The target is TsaE, a tRNA threonylcarbamoyladenosine biosynthesis protein from Spirochaeta thermophila.

Target sequence: MGRRIASRITAPVVVALYAPLGGGKTTLMRGLARGWGYDGPVTSPSYTIVTVYEGEVPIYHIDAYRIASEEDLIYLGLEDILYGDGIAVIEWAEKVKTLLPERHVSITIEVVDASRRKITVKEEGR

Starting nanobody (VHH), numbered sequentially along the chain: EVQLAESGGGLVEPGGSLRLSCAASGRTDAIYSMGWGRQAPGKQRELVATIYNDGGLEYVDSVKGRFTISRDNAKNTVYLQMNSLKPEDTAVYYCNAITVESENEWEESWGQGTQVTVSS

All structures and binding effects described here are computed predictions, not experimental measurements.

The first mutant combines p.Tyr32Phe in CDR1 with p.Asn104Arg and p.Glu108Leu in CDR3. In the starting binder, Tyr32 rests against target Arg4, Asn104 hydrogen-bonds to target Arg8 and Val121, and Glu108 pairs its backbone with that of target Arg117. Predicted affinity falls, so the starting design remains the parent sequence, the best so far and the basis for the next mutant. No reliable complex emerges, and the loss cannot be assigned to any one mutation.

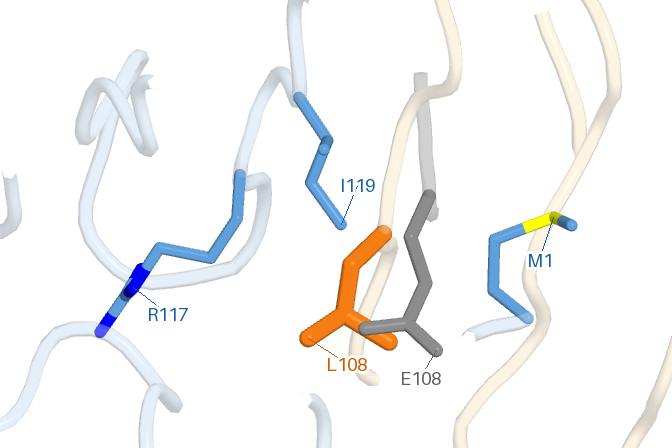
Binder p.Glu108Leu with target Met1, Arg117 and Ile119, showing the old side chain in gray, the new one in orange and the target in blue. Only one of the repeated predictions is pictured each time, with dashes for its possible hydrogen bonds; the description keeps to bonds found in a majority of the models.

In CDR2, p.Glu58Asp shortens an acidic side chain that forms a salt bridge with target Arg3. The mutation is predicted to be harmless, but brings no gain and is not kept. Asp58 has no consistent partner on the target, which suggests that this particular bridge is dispensable.

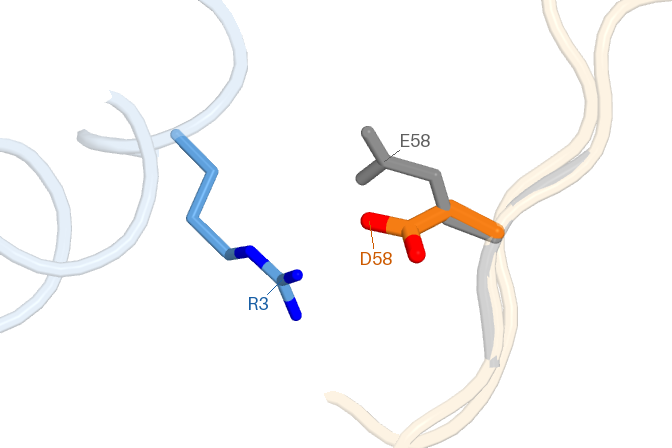
Binder p.Glu58Asp near target Arg3, with the old binder laid onto the new pose.

The next mutant carries p.Tyr32Phe, p.Tyr52Arg and p.Ser109Ala. Tyr32 lies against target Arg4, Tyr52 in CDR2 grazes target Arg3, and Ser109 in CDR3 just reaches target Ser115 and Arg116. Predicted affinity is essentially unchanged, and the parent sequence stays. Phe32 preserves the Arg4 contact, Arg52 finds no lasting partner, and target Arg116 now meets Ala109 and hydrogen-bonds to the backbone of binder Val2. The Tyr32 hydroxyl appears unnecessary for packing.

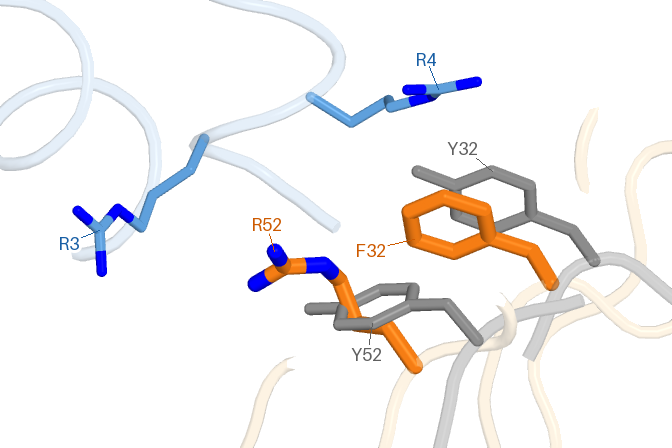
Binder p.Tyr32Phe and p.Tyr52Arg with target Arg3 and Arg4.

With p.Glu58Ile, a branched hydrocarbon replaces the carboxylate that pairs with target Arg3. This mutant comes out behind in the prediction and is dropped. It cannot be placed on the target with confidence. Since aspartate loses the same bridge without penalty, the likely problem is a nonpolar side chain in a positively charged neighborhood.

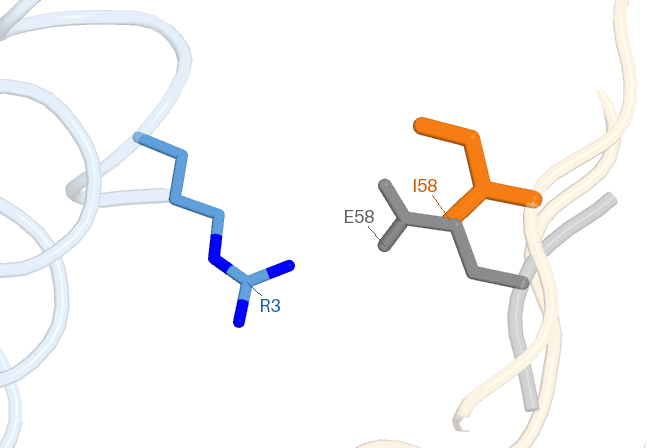
Binder p.Glu58Ile beside target Arg3.

Another mutant joins p.Glu58Gly to the CDR3 mutations p.Ile98Gln and p.Glu105Trp. The original residues respectively bridge to target Arg3, touch target Met1, and lie in a salt bridge along target Lys118. The combination is predicted to be harmful and is not retained. No dependable binding geometry results. Removing acidic and hydrophobic contacts together is a plausible cause, but their shares cannot be separated.

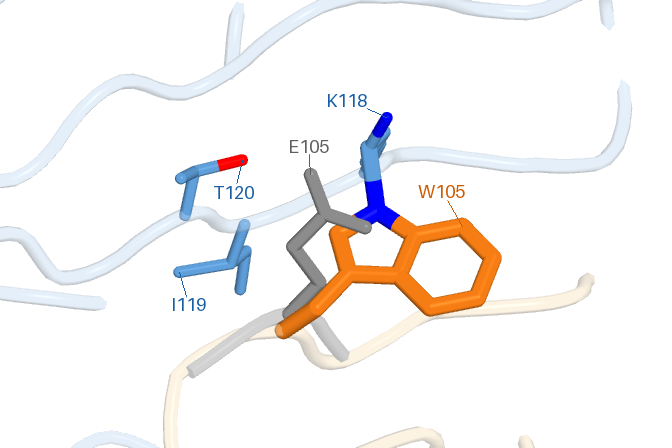
Binder p.Glu105Trp with target Lys118, Ile119 and Thr120.

The mutations p.Thr28Val, p.Asn104Asp and p.Glu108Asp are tested together. Thr28 in CDR1 has no regular target contact, whereas Asn104 engages target Arg8 and Val121, and Glu108 bonds to the backbone of target Arg117. The mutant is predicted to bind more weakly, and the parent sequence stands. Its placement is uncertain, so contacts offer no explanation, although added negative charge is evidently no guarantee of a gain on this basic surface.

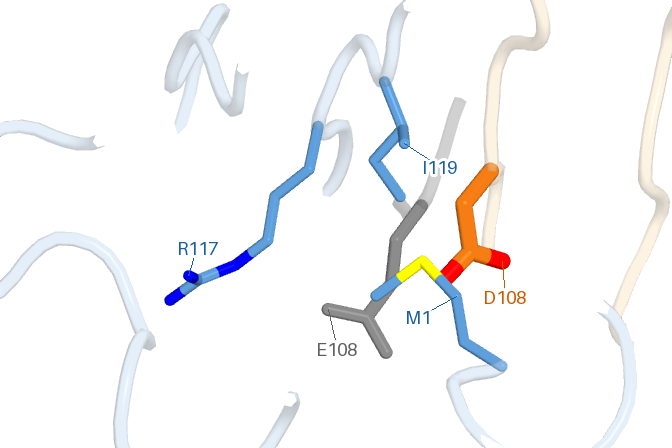
Binder p.Glu108Asp with target Met1, Arg117 and Ile119.

On its own, p.Glu108Phe puts an aromatic ring on the residue whose backbone pairs with Arg117 in a target strand. Predicted affinity falls, and the mutation is discarded. The complex is no longer well defined. The glutamate side chain therefore seems to matter, though its backbone contact does not explain why; attraction to the generally positive surface is one possibility.

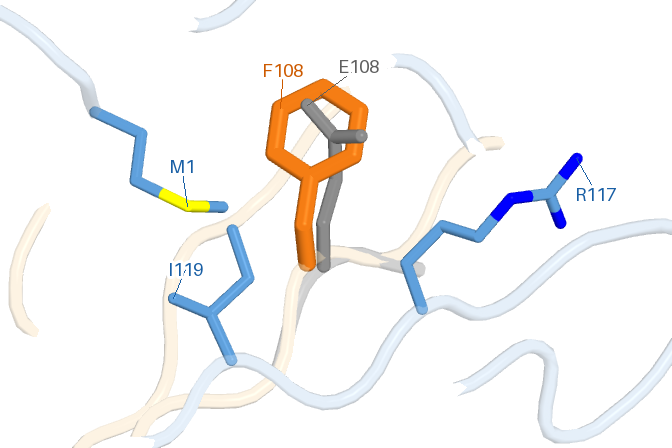
Binder p.Glu108Phe with target Met1, Arg117 and Ile119.

The mutation p.Glu105Lys reverses the charge of the residue that lies along target Lys118 and forms a salt bridge with it. The mutant comes out level in the prediction, so Glu105 stays. Lys105 settles against target Thr120 instead, suggesting that the bridge contributes little or that the new contact makes up for it.

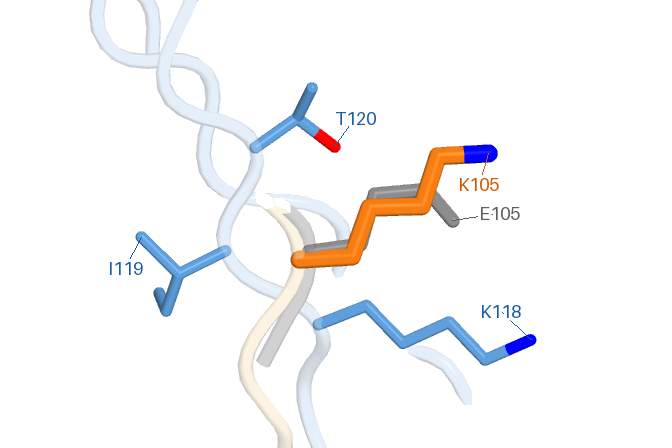
Binder p.Glu105Lys with target Lys118, Ile119 and Thr120.

At the neighboring CDR3 position, p.Trp106Phe shrinks an aromatic residue that contacts target Met1, Ile5 and Val121 and shares a backbone hydrogen bond with target Ile119. Predicted affinity rises, and this mutant becomes the parent sequence. Phe106 keeps the backbone bond and sits against Arg4 and Ile5 of the target helix, while binder Glu103 loses its salt bridge to target Arg8. The smaller ring may fit more comfortably between helix and strand.

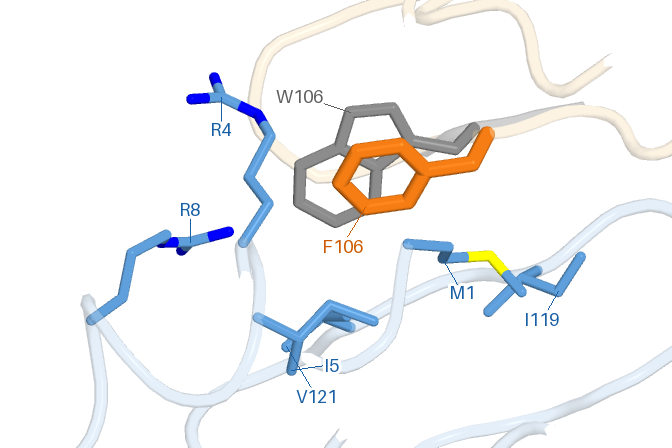
Binder p.Trp106Phe among target Met1, Arg4, Ile5, Arg8, Ile119 and Val121.

In this background, p.Glu58Asp alters a glutamate that now bridges to both Arg3 and Arg34 of the target. Predicted binding hardly moves, and the mutation is not adopted. Asp58 holds the same bridges, so either acid appears long enough to reach these helical arginines.

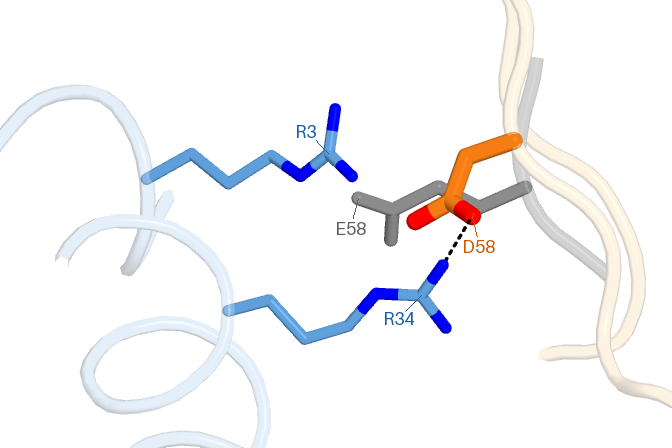
Binder p.Glu58Asp with target Arg3 and Arg34.

In CDR3, p.Glu107Ile exchanges the salt-bridge partner of target Arg116 for a hydrophobic residue. The mutation is predicted to be helpful and joins Phe106 in the parent sequence. Ile107 nestles against target Arg116 and Lys118, whose long side chains offer nonpolar surface beneath their charged tips. That packing may outweigh the lost bridge, and the preference of beta-branched residues for an extended backbone may also support pairing with the target strand.

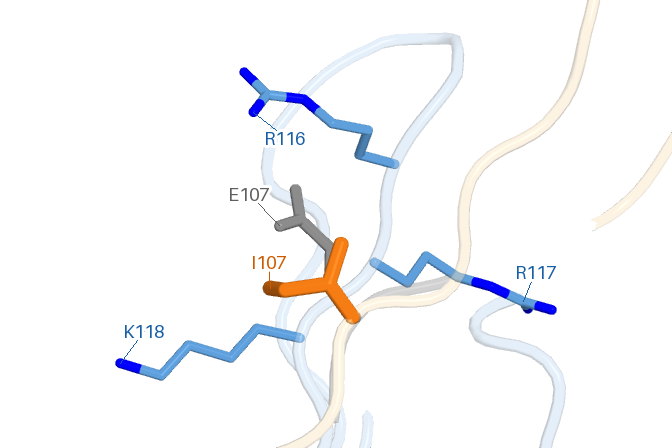
Binder p.Glu107Ile with target Arg116, Arg117 and Lys118.

The following mutant combines the reversions p.Phe106Trp and p.Ile107Glu with p.Glu108Asp. In the parent sequence, Phe106 touches target Met1, Arg4 and Ile5, Ile107 covers target Arg116 and Lys118, and the backbones of Phe106 and Glu108 bond to the target strand. The mutant comes out far behind in the prediction and is rejected. It has no credible docked arrangement. Undoing two favorable mutations probably explains much of the drop, while the share of Asp108 is unresolved.

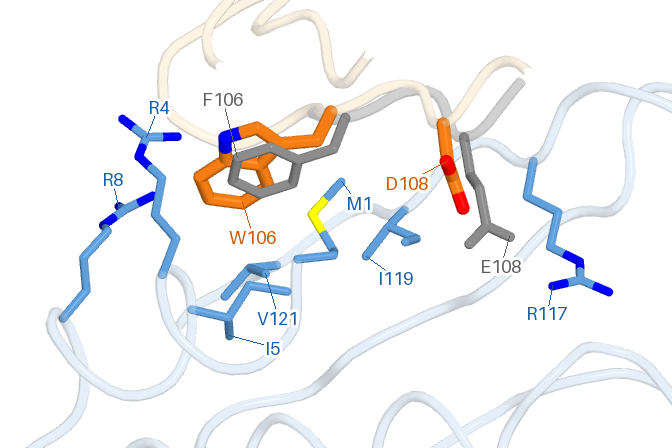
Binder p.Phe106Trp and p.Glu108Asp with target Met1, Arg4, Ile5, Arg8, Arg117, Ile119 and Val121.

With Phe106 and Ile107 in place, p.Glu58Asp replaces a glutamate paired with target Arg3. Predicted affinity holds steady, leaving the parent sequence as it is. Asp58 bridges to target Arg34 as well as Arg3, a reminder that an added salt bridge need not strengthen predicted binding.

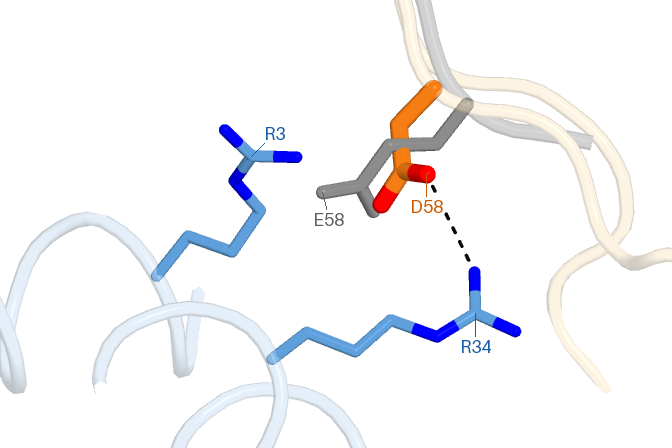
Binder p.Glu58Asp beside target Arg3 and Arg34.

A mutant spanning CDR1 and CDR2 carries p.Tyr32Asp, p.Tyr52Glu and p.Glu58Asp. Beforehand, Tyr32 leans on target Arg4, Tyr52 only brushes target Met1 and Arg3, and Glu58 pairs with that same Arg3. This mutant is predicted to bind more tightly, and all three mutations enter the parent sequence. Asp32 stays against target Arg4, adds a salt bridge to it and hydrogen-bonds to the backbone of target Met1. Glu52 takes over the bridge to target Arg3, while Asp58 contacts target Arg30 and pairs with target Arg34. Spreading carboxylates across the helical arginines probably improves the charge match. Asp58 alone makes no difference, which points to the tyrosine replacements or the combination, but neither replacement is tested separately.

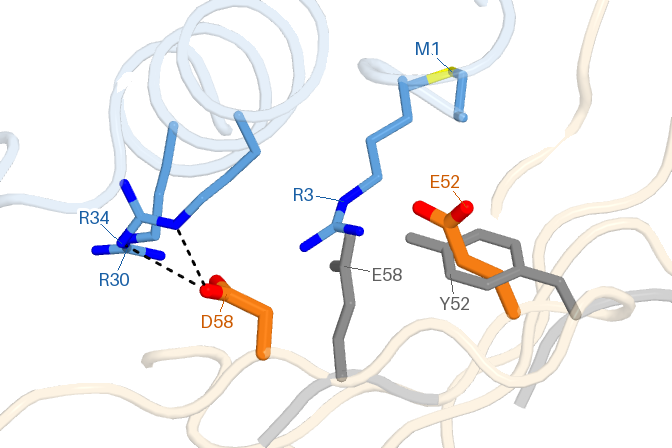
Binder p.Glu58Asp and p.Tyr52Glu with target Met1, Arg3, Arg30 and Arg34.

The mutation p.Phe106Ile substitutes an aliphatic side chain for the ring now surrounded by target Met1, Arg4, Ile5 and Ile119. It is predicted to be harmful, so Phe106 is retained. Ile106 maintains the backbone bond and still touches Met1 and Ile5, but gives up the packing against Arg4 and Ile119. Hydrophobicity alone seems insufficient: phenylalanine may fill a space for which isoleucine is too small and tryptophan somewhat bulky.

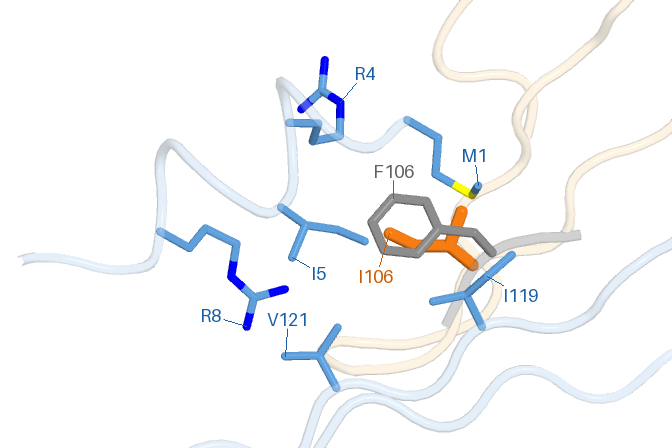
Binder p.Phe106Ile among target Met1, Arg4, Ile5, Arg8, Ile119 and Val121.

The mutations p.Glu52Arg, p.Leu57Thr and p.Asn104Tyr are introduced together. Target Arg3 is held by a salt bridge from Glu52 and a hydrogen bond to the backbone of Leu57, both in CDR2, while Asn104 bonds to target Arg8 and Val121. Predicted affinity falls sharply, and the parent sequence is kept. Neither Arg52 nor Thr57 stays in touch with the target. Tyr104 retains the Val121 contacts but loses the bond to Arg8, and binder Phe106 comes away from target Arg4 and Ile5. Arg52 is tolerated in the earlier mutant where it replaces tyrosine, so any cost here may owe more to losing the glutamate than to repulsion. The individual effects are not isolated.

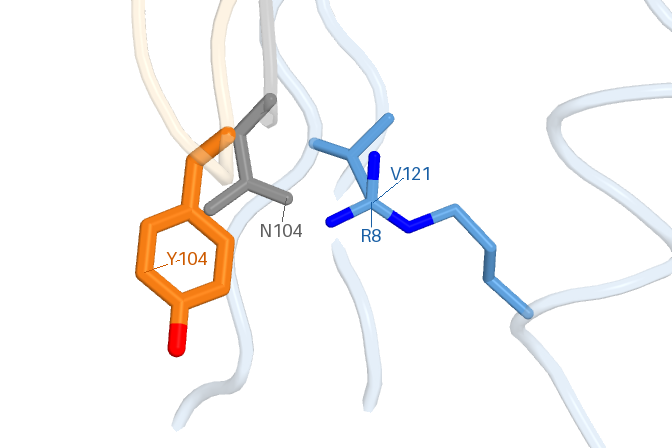
Binder p.Asn104Tyr with target Arg8 and Val121.

The best design overall carries p.Tyr32Asp, p.Tyr52Glu, p.Glu58Asp, p.Trp106Phe and p.Glu107Ile. It comes out far ahead of the starting nanobody in the prediction, and its interface is modelled with moderate confidence.

Final sequence: EVQLAESGGGLVEPGGSLRLSCAASGRTDAIDSMGWGRQAPGKQRELVATIENDGGLDYVDSVKGRFTISRDNAKNTVYLQMNSLKPEDTAVYYCNAITVESENEFIESWGQGTQVTVSS

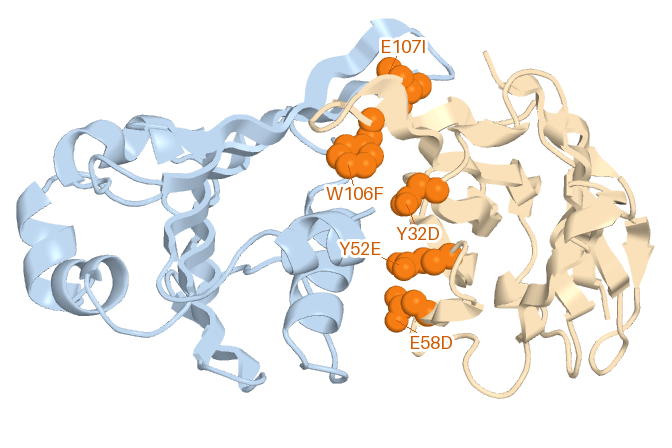
The whole final complex, with the target in pale blue, the binder in pale orange and the side chains that differ from the start as orange spheres.

Against this target, the predictions favor a binder whose CDR3 runs alongside the target strand, with the backbones of binder residues 104, 106, 108 and framework residue 110 bonded to target Val121, Ile119, Arg117 and Ser115 respectively. The clearest side-chain preferences are phenylalanine at binder position 106, between the target helix and strand, and isoleucine at 107, against target Arg116 and Lys118. Acidic residues at binder positions 32, 52 and 58 are favored as a group, facing target Arg4, Arg3 and Arg34. Position 105 is more permissive and tolerates a charge reversal.

The predictions disfavor tryptophan or isoleucine in place of Phe106, isoleucine at 58 and phenylalanine at 108. They also support keeping binder Asn104 and Glu108, since every mutant that alters either comes out behind, although most of that evidence comes from combined mutations.